# Fitting a minibinder to a MarR family regulator

How do you cover a greasy surface that is laced with charges? That is the problem posed by this site on a MarR family transcriptional regulator from Bacteroidota. Its helices present aliphatic and aromatic side chains alongside arginines, lysines and carboxylates, and burying a charge without a partner generally costs energy.

Target sequence: MKKAKNQKAALALELARAQNEMRSKMRQVIQTKISALDPDLSFELLEVIGLLWRSDGINQQEISDRLSKDKSSVTYLINALVKRALVKRIEHEKDRRHKLIFLTDKGKQIRKVIYPLVLESYADACGDIDLEILKQNTVMIREMTKNLDAFGD

The starting design is an 88-residue minibinder: DEEKERLRRQIAFLERMLASARRYLAEFIAAGGKHFHFHHGGGRPSNDFAEQLLDGPPLSAEEVIEFKLAYIAAIEARIAELRRELAQ

Predicted starting complex, target first:
Amino acid sequence: MKKAKNQKAALALELARAQNEMRSKMRQVIQTKISALDPDLSFELLEVIGLLWRSDGINQQEISDRLSKDKSSVTYLINALVKRALVKRIEHEKDRRHKLIFLTDKGKQIRKVIYPLVLESYADACGDIDLEILKQNTVMIREMTKNLDAFGD
Amino acid sequence: DEEKERLRRQIAFLERMLASARRYLAEFIAAGGKHFHFHHGGGRPSNDFAEQLLDGPPLSAEEVIEFKLAYIAAIEARIAELRRELAQ
Repeated sequence: MKKAKNQKAALALELARAQNEMRSKMRQVIQTKISALDPDLSFELLEVIGLLWRSDGINQQEISDRLSKDKSSVTYLINALVKRALVKRIEHEKDRRHKLIFLTDKGKQIRKVIYPLVLESYADACGDIDLEILKQNTVMIREMTKNLDAFGD
Repeated sequence: DEEKERLRRQIAFLERMLASARRYLAEFIAAGGKHFHFHHGGGRPSNDFAEQLLDGPPLSAEEVIEFKLAYIAAIEARIAELRRELAQ
């Protein structure tokens, strides 16, 4: 019936909003846990580290574009990371004007700290929620995504 | 005084972090060191460093345990440091 279908749409929208709120809070919790042990490892520095983890060896312009930050801000962040030996600049063999930014081994170790913190934080958020409820919600959200594929041609 | 209250609040927060880390590690070991592998989510670029840092191969159970133990030790050391400052 049309009324039940409209009610489903409203509830699905509320679910999407609740998920966004949870993700935003989760990011804050993880950042706060990191900052408690290393207050100088700011959110912006972690954004650069995360970007380099996915796309190592890119230049500062690419970092500026991907993070939507101006060149001077990116230069400041890269300098701070270099000072902490978390990243390094390497000159391009054929173009000395474009230095590439790489994670150092120390920088790569940040992932080994963050990965278990993310898992821990999600475990904290789940509390005593039934595992089967979590599975059902995942299946439901994936089905909603699949239904929208009919309009992606 | 204000400085001592800030130290007490920071210690309290670190103690909650410590409890969470210990609980997670105990549960991880009890589950046989198993956790679900996170896939490369949809491929969408994100400024979310946590999502970016989850991409790639999962840590082995041994790596998770090793880093959790080191993380717990670091929290314990930080609490001890702050308690010494508070006592002065």

Structures and outcomes alike are computational here: a prediction, not an assay, decides each verdict. Each trial puts one mutation into the best binder so far, which I call the template, and is judged against it.

## 1. A50E

The predicted outcome of A50E is no real change in binding to the target. Ala50, in binder helix 2, rests against the target's Val118. Glutamate gives up that contact and forms salt bridges with target Arg23 and Arg27, while the binder's neighbouring Glu51 loses its own bridge to that same Arg23. The new charge pairs probably do little more than replace what is lost, and the template keeps Ala50.

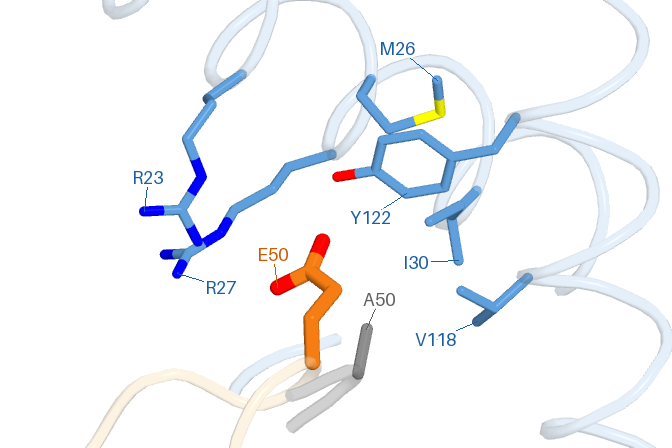
A50E, with the old side chain in gray, the new one in orange, and target residues including Arg23, Arg27 and Val118 in blue. Throughout, dashed lines are the polar contacts of just the one model drawn; the text counts only contacts that most of the models share.

## 2. M17Y

If M17Y is made, binding is expected to be comparable. Met17, in binder helix 1, lies against target Lys33 and Ala36. Tyrosine keeps the lysine contact and trades the alanine for target Thr32. A flexible thioether and an aromatic ring seem to cover this stretch of helix about equally well, so Met17 stays.

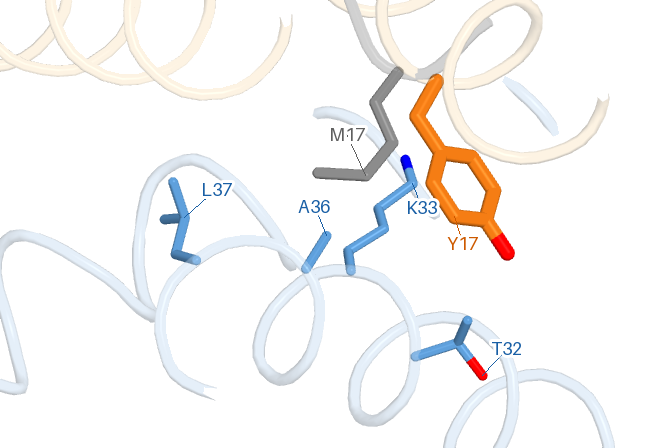
M17Y beside target Thr32, Lys33, Ala36 and Leu37.

## 3. R44E

The prediction for R44E is affinity-neutral. Arg44 sits in a binder loop and only grazes target Arg54. On paper, reversing the charge turns repulsion into attraction, but the glutamate makes no lasting contact with the target. The position is probably too peripheral for its charge to count, and the mutation is dropped.

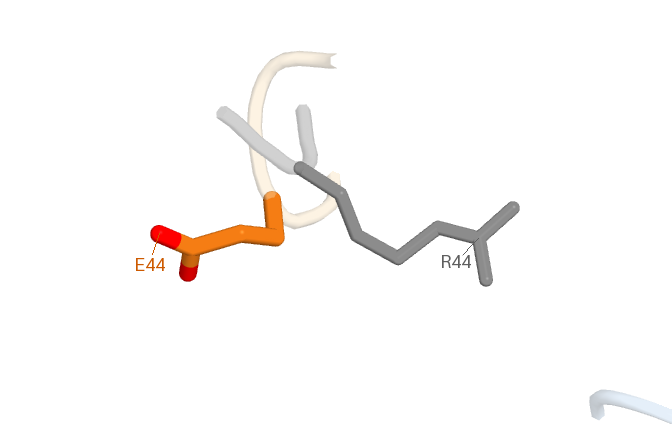
R44E, with no target residue near enough to be drawn.

## 4. G56E

Engineered into the template, G56E greatly tightens predicted binding. Gly56, in the loop after binder helix 2, hardly reaches target Arg111, whereas glutamate forms a salt bridge with it. The likely benefit is a well-placed carboxylate where there was no side chain to sacrifice.

Contacts shift elsewhere too. Binder Phe13, Leu14 and Met17 pick up target Lys33, Ala36 and Leu37, respectively, while a few interactions disappear, including the hydrogen bond from binder Ser20 to target Asp124. The bridge may therefore be only part of the effect. G56E is carried forward.

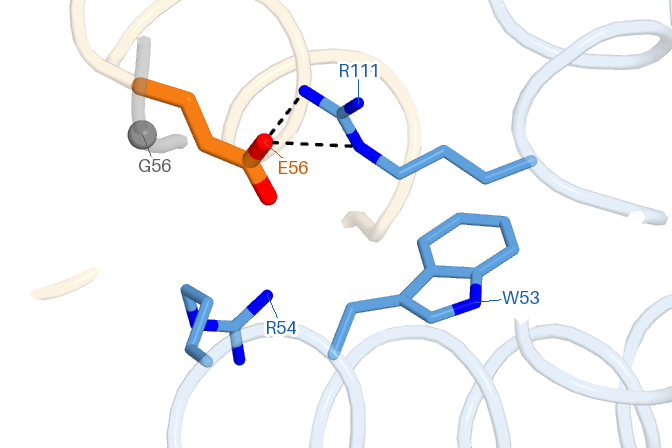
G56E with target Trp53, Arg54 and Arg111.

## 5. R78L

With R78L introduced, the modelled affinity falls sharply. Arg78, in binder helix 3, hydrogen-bonds to the backbone of target Ala36 and leans on target Leu37 and Pro39. Leucine retains only the Leu37 contact, and binder Tyr24, Phe67 and Tyr71 each lose some packing as well. Arginine appears to do two jobs here, offering a long aliphatic stem and a tip that can donate to a backbone carbonyl. Leucine has neither the reach nor the donor, and Arg78 stays.

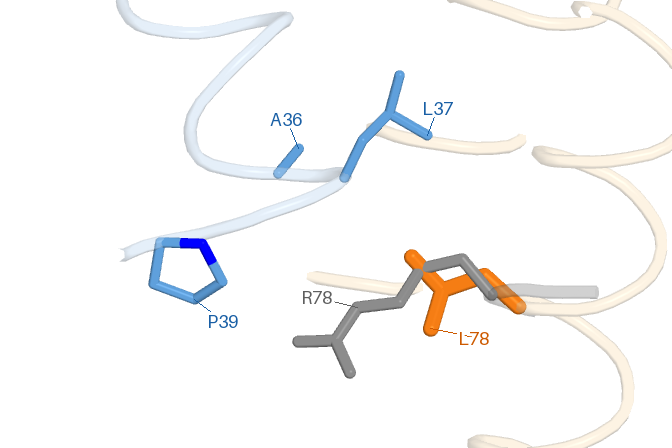
R78L next to target Ala36, Leu37 and Pro39.

## 6. F67H

What F67H does to predicted binding is reduce it severely. In the template, Phe67 of binder helix 3 nestles against target Lys112, Tyr115 and Pro116. Histidine touches only the lysine. Its smaller, more polar ring is presumably a poor match for the nonpolar faces of tyrosine and proline. New hydrogen bonds from binder Ser20 to target Lys33 and Glu120 do not make up the difference, and the template keeps Phe67.

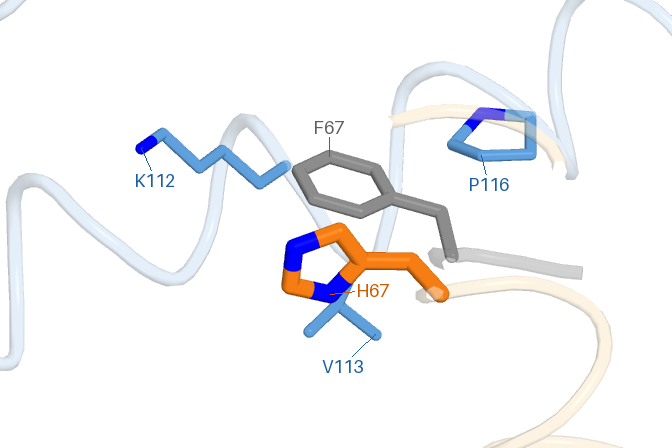
F67H, with the old binder laid onto the new pose, near target Lys112, Val113 and Pro116.

## 7. R16Q

The computed outcome of R16Q is a gain in binding. Neither arginine nor glutamine at this spot in binder helix 1 holds a steady contact with the target. Elsewhere, binder Glu56 settles against target Arg54, and target Trp53 exchanges binder Leu53 for binder Phe67 as a partner.

The local contacts do not explain the gain. Removing a positive charge may help against a site so rich in basic residues, but that is a guess. R16Q joins G56E in the template.

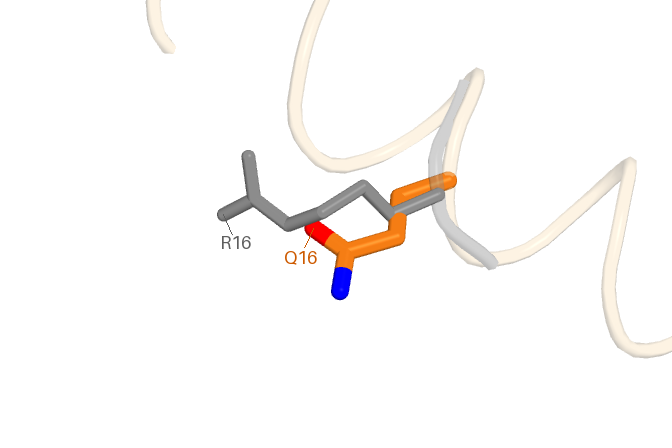
R16Q, which has no target residue close enough to show.

## 8. F67Y

If F67Y is made, predicted binding stays about the same. Like phenylalanine, tyrosine at this helix 3 position covers target Lys112, Tyr115 and Pro116, although the contact with target Trp53 goes. Binder Asp48 gains a salt bridge to target Arg23, while binder Glu56 loses one to target Arg54. Set beside histidine, this suggests that the patch suits a six-membered aromatic ring and tolerates a hydroxyl on its edge. The template is unchanged.

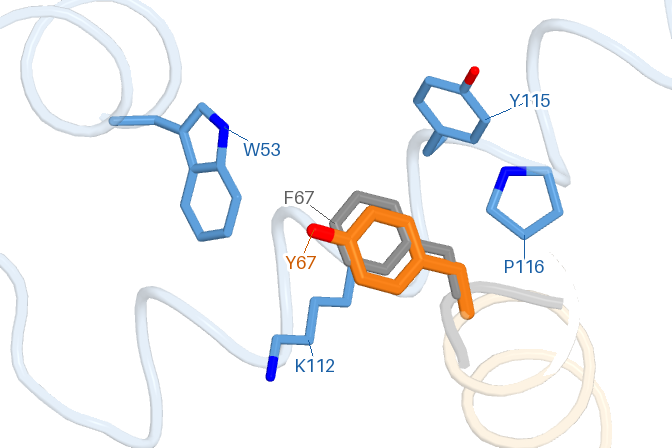
F67Y among target Trp53, Lys112, Tyr115 and Pro116.

## 9. F49M

F49M is predicted to be affinity-reducing. Phe49 reaches from the loop before binder helix 2 into a hydrophobic cluster of target Ile34, Phe43, Leu46 and Ile114. Methionine keeps the others but misses Ile34, and the adjacent binder Ala50 comes away from target Val118. Being greasy is apparently not enough: a broad, rigid ring probably fills this space better than a slim, flexible chain. Phe49 is retained.

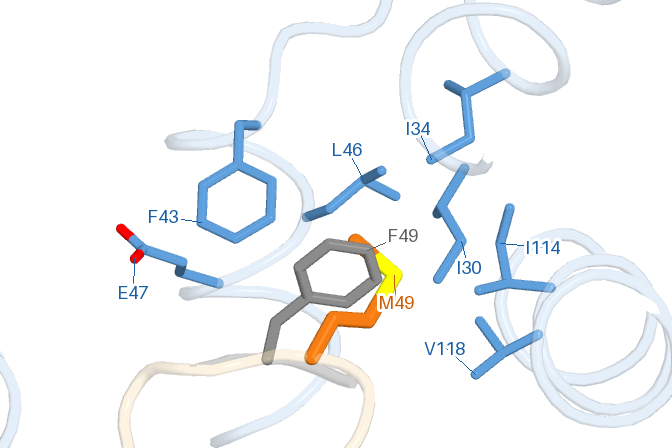
F49M surrounded by target residues including Ile34, Phe43, Leu46 and Ile114.

## 10. A74E

Built into the template, A74E preserves modelled binding. Ala74, in binder helix 3, touches target Val113, and the longer glutamate also reaches target Leu37. Its carboxylate finds no charged partner on the target, so any benefit from extra packing may be cancelled by the cost of placing a charge beside nonpolar groups. Ala74 stays.

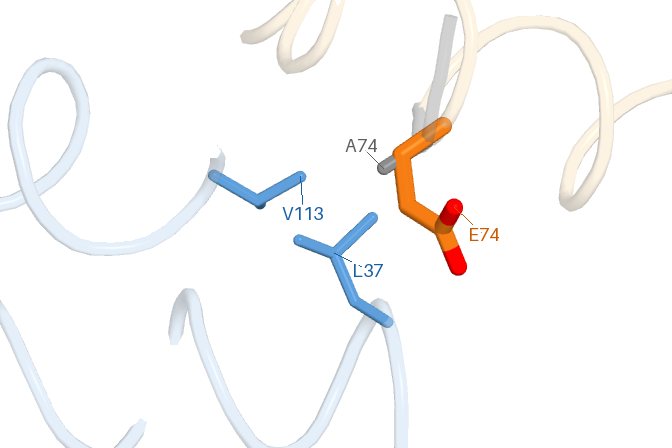
A74E alongside target Leu37 and Val113.

## 11. R78Q

With R78Q introduced, the computed affinity falls. Glutamine still lies against target Leu37, but the hydrogen bond to the backbone of target Ala36 is gone, and binder Glu56 lets go of target Arg54. An amide can donate hydrogen bonds, yet this shorter, neutral side chain does not take over arginine's. Both replacements at this helix 3 position lose that bond and fare worse, which supports the idea that it matters. The template keeps Arg78.

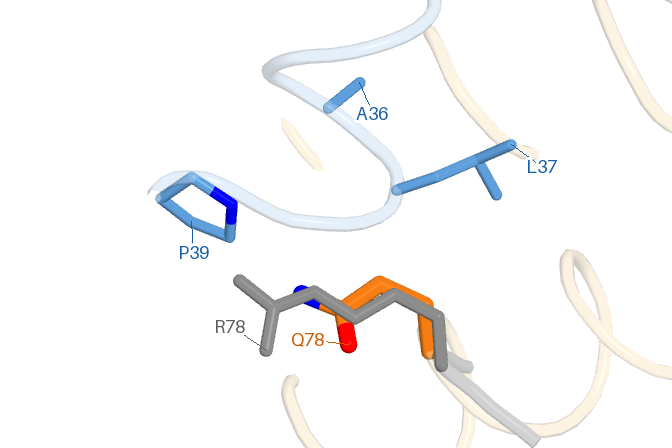
R78Q with target Ala36, Leu37 and Pro39.

## 12. E56G

What E56G does to expected binding, relative to the template, is reduce it. Restoring the loop's original glycine removes the salt bridges to target Arg54 and Arg111. The backbone of binder Leu53 picks up a hydrogen bond to target Arg111, but this evidently falls short of compensating. The reversal is a useful control, indicating that the glutamate still contributes with R16Q present. Glu56 remains.

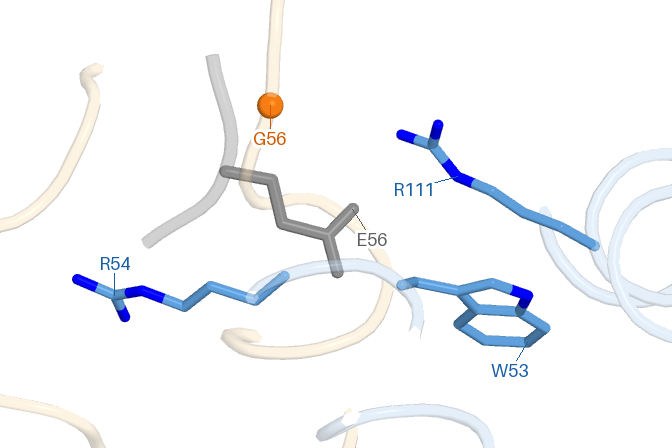
E56G near target Trp53, Arg54 and Arg111.

## 13. A70I

The predicted outcome of A70I is no appreciable change in binding. Ala70, in binder helix 3, only brushes target Gln109, Lys112 and Val113. Isoleucine makes firmer contact with the first two, while binder Glu56 loses its bridge to target Arg54. There is apparently room for bulk, but pressing it against flexible, polar side chains may earn little. The mutation is not kept.

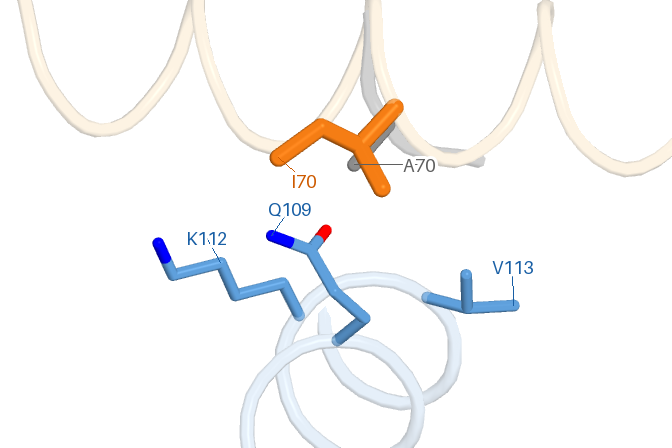
A70I facing target Gln109, Lys112 and Val113.

## 14. F67E

If F67E is made, binding is expected to be poorer. Glutamate still touches target Lys112, Tyr115 and Pro116, but loses target Trp53 and forms no salt bridge with the lysine. The bridges from binder Glu56 to target Arg54 and from binder Lys68 to target Glu120 also disappear. Together with histidine and tyrosine, this suggests that the patch needs a broad nonpolar face, and that merely reaching the same neighbours is insufficient. Phe67 stays.

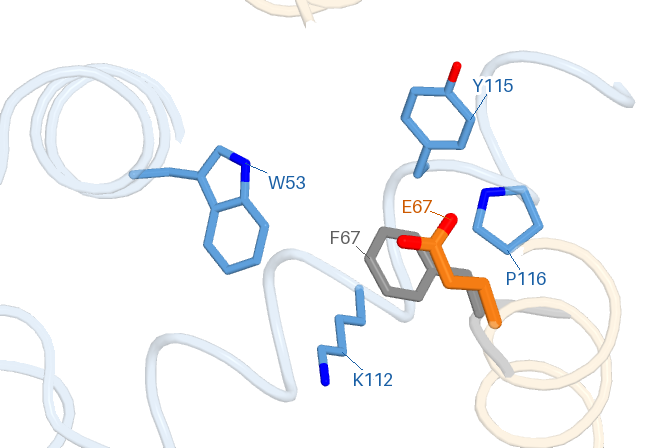
F67E against target Trp53, Lys112, Tyr115 and Pro116.

## 15. G42F

The computed verdict on G42F is affinity-neutral. Gly42, in a binder loop, has no stable contact with the target, and even phenylalanine only skims target Arg142. Elsewhere, binder Asn47 and Leu53 gain some packing and binder Tyr71 loses some. A large ring probably adds little without a surface to bury it against, so the template keeps Gly42.

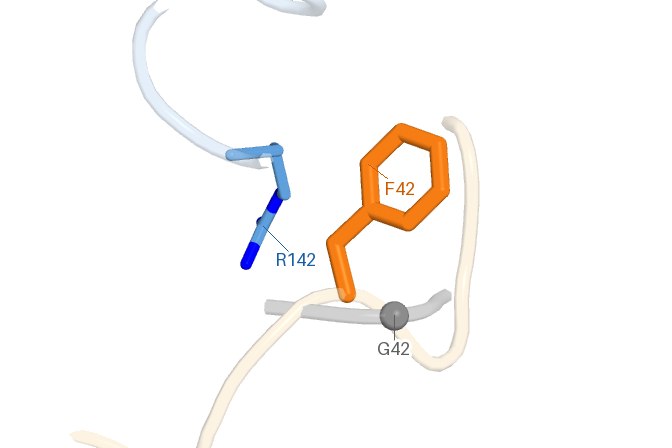
G42F near target Arg142.

## 16. L82Y

Engineered into the template, L82Y loosens predicted binding. Leu82, late in binder helix 3, makes no sustained target contact, and tyrosine comes only into glancing range of target Ala36 and Pro39. Binder Arg78 gains a hydrogen bond to the backbone of target Leu37, while binder Glu56 and Phe67 lose target Arg54 and Trp53, respectively.

The larger ring may nudge the binder's position, but similar losses accompany the neutral F67Y, so the contacts leave the cause unclear. Leu82 is retained.

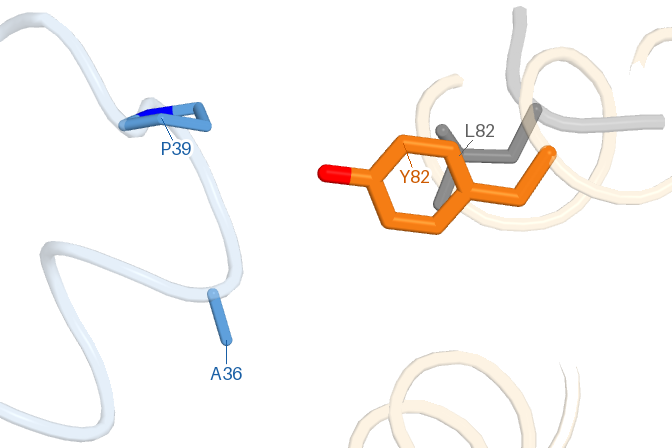
L82Y beside target Ala36 and Pro39.

## The final design and what this target wants

The best design is R16Q+G56E, which has a confidently modelled interface and is predicted to bind far better than the starting design.

Final sequence: DEEKERLRRQIAFLEQMLASARRYLAEFIAAGGKHFHFHHGGGRPSNDFAEQLLDEPPLSAEEVIEFKLAYIAAIEARIAELRRELAQ

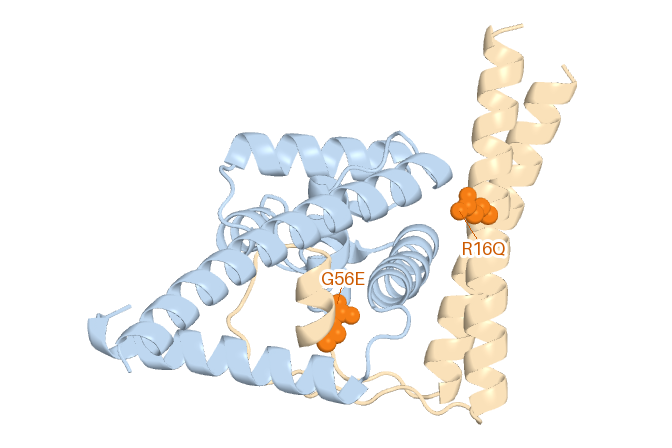
The whole final complex, with the target in pale blue, the binder in pale orange, and the side chains changed by R16Q+G56E as orange spheres.

The predictions favor aromatic anchors on the target's nonpolar patches. Binder position 49 does better with phenylalanine than methionine against target Ile34, Phe43, Leu46 and Ile114. Binder position 67 takes phenylalanine or tyrosine against target Lys112, Tyr115 and Pro116. Binder Phe13, Tyr24 and Tyr71 also make broad contacts in the model, although no trial tests them.

Around those anchors, the predictions favor polar groups with a partner in reach: glutamate at binder position 56 for target Arg111 and Arg54, and arginine at binder position 78 for the backbone of target Ala36. The Arg54 bridge looks dispensable, since some neutral variants lack it. Glutamine is preferred to arginine at binder position 16, for reasons that remain uncertain.

The changes to avoid, by the same predictions, are histidine or glutamate in place of binder Phe67, methionine at 49, a shorter side chain at 78, loss of the carboxylate at 56, and tyrosine at 82. The mutations tried at binder positions 17, 42, 44, 50, 70 and 74 are tolerated without benefit, so weigh any new contact against what it displaces.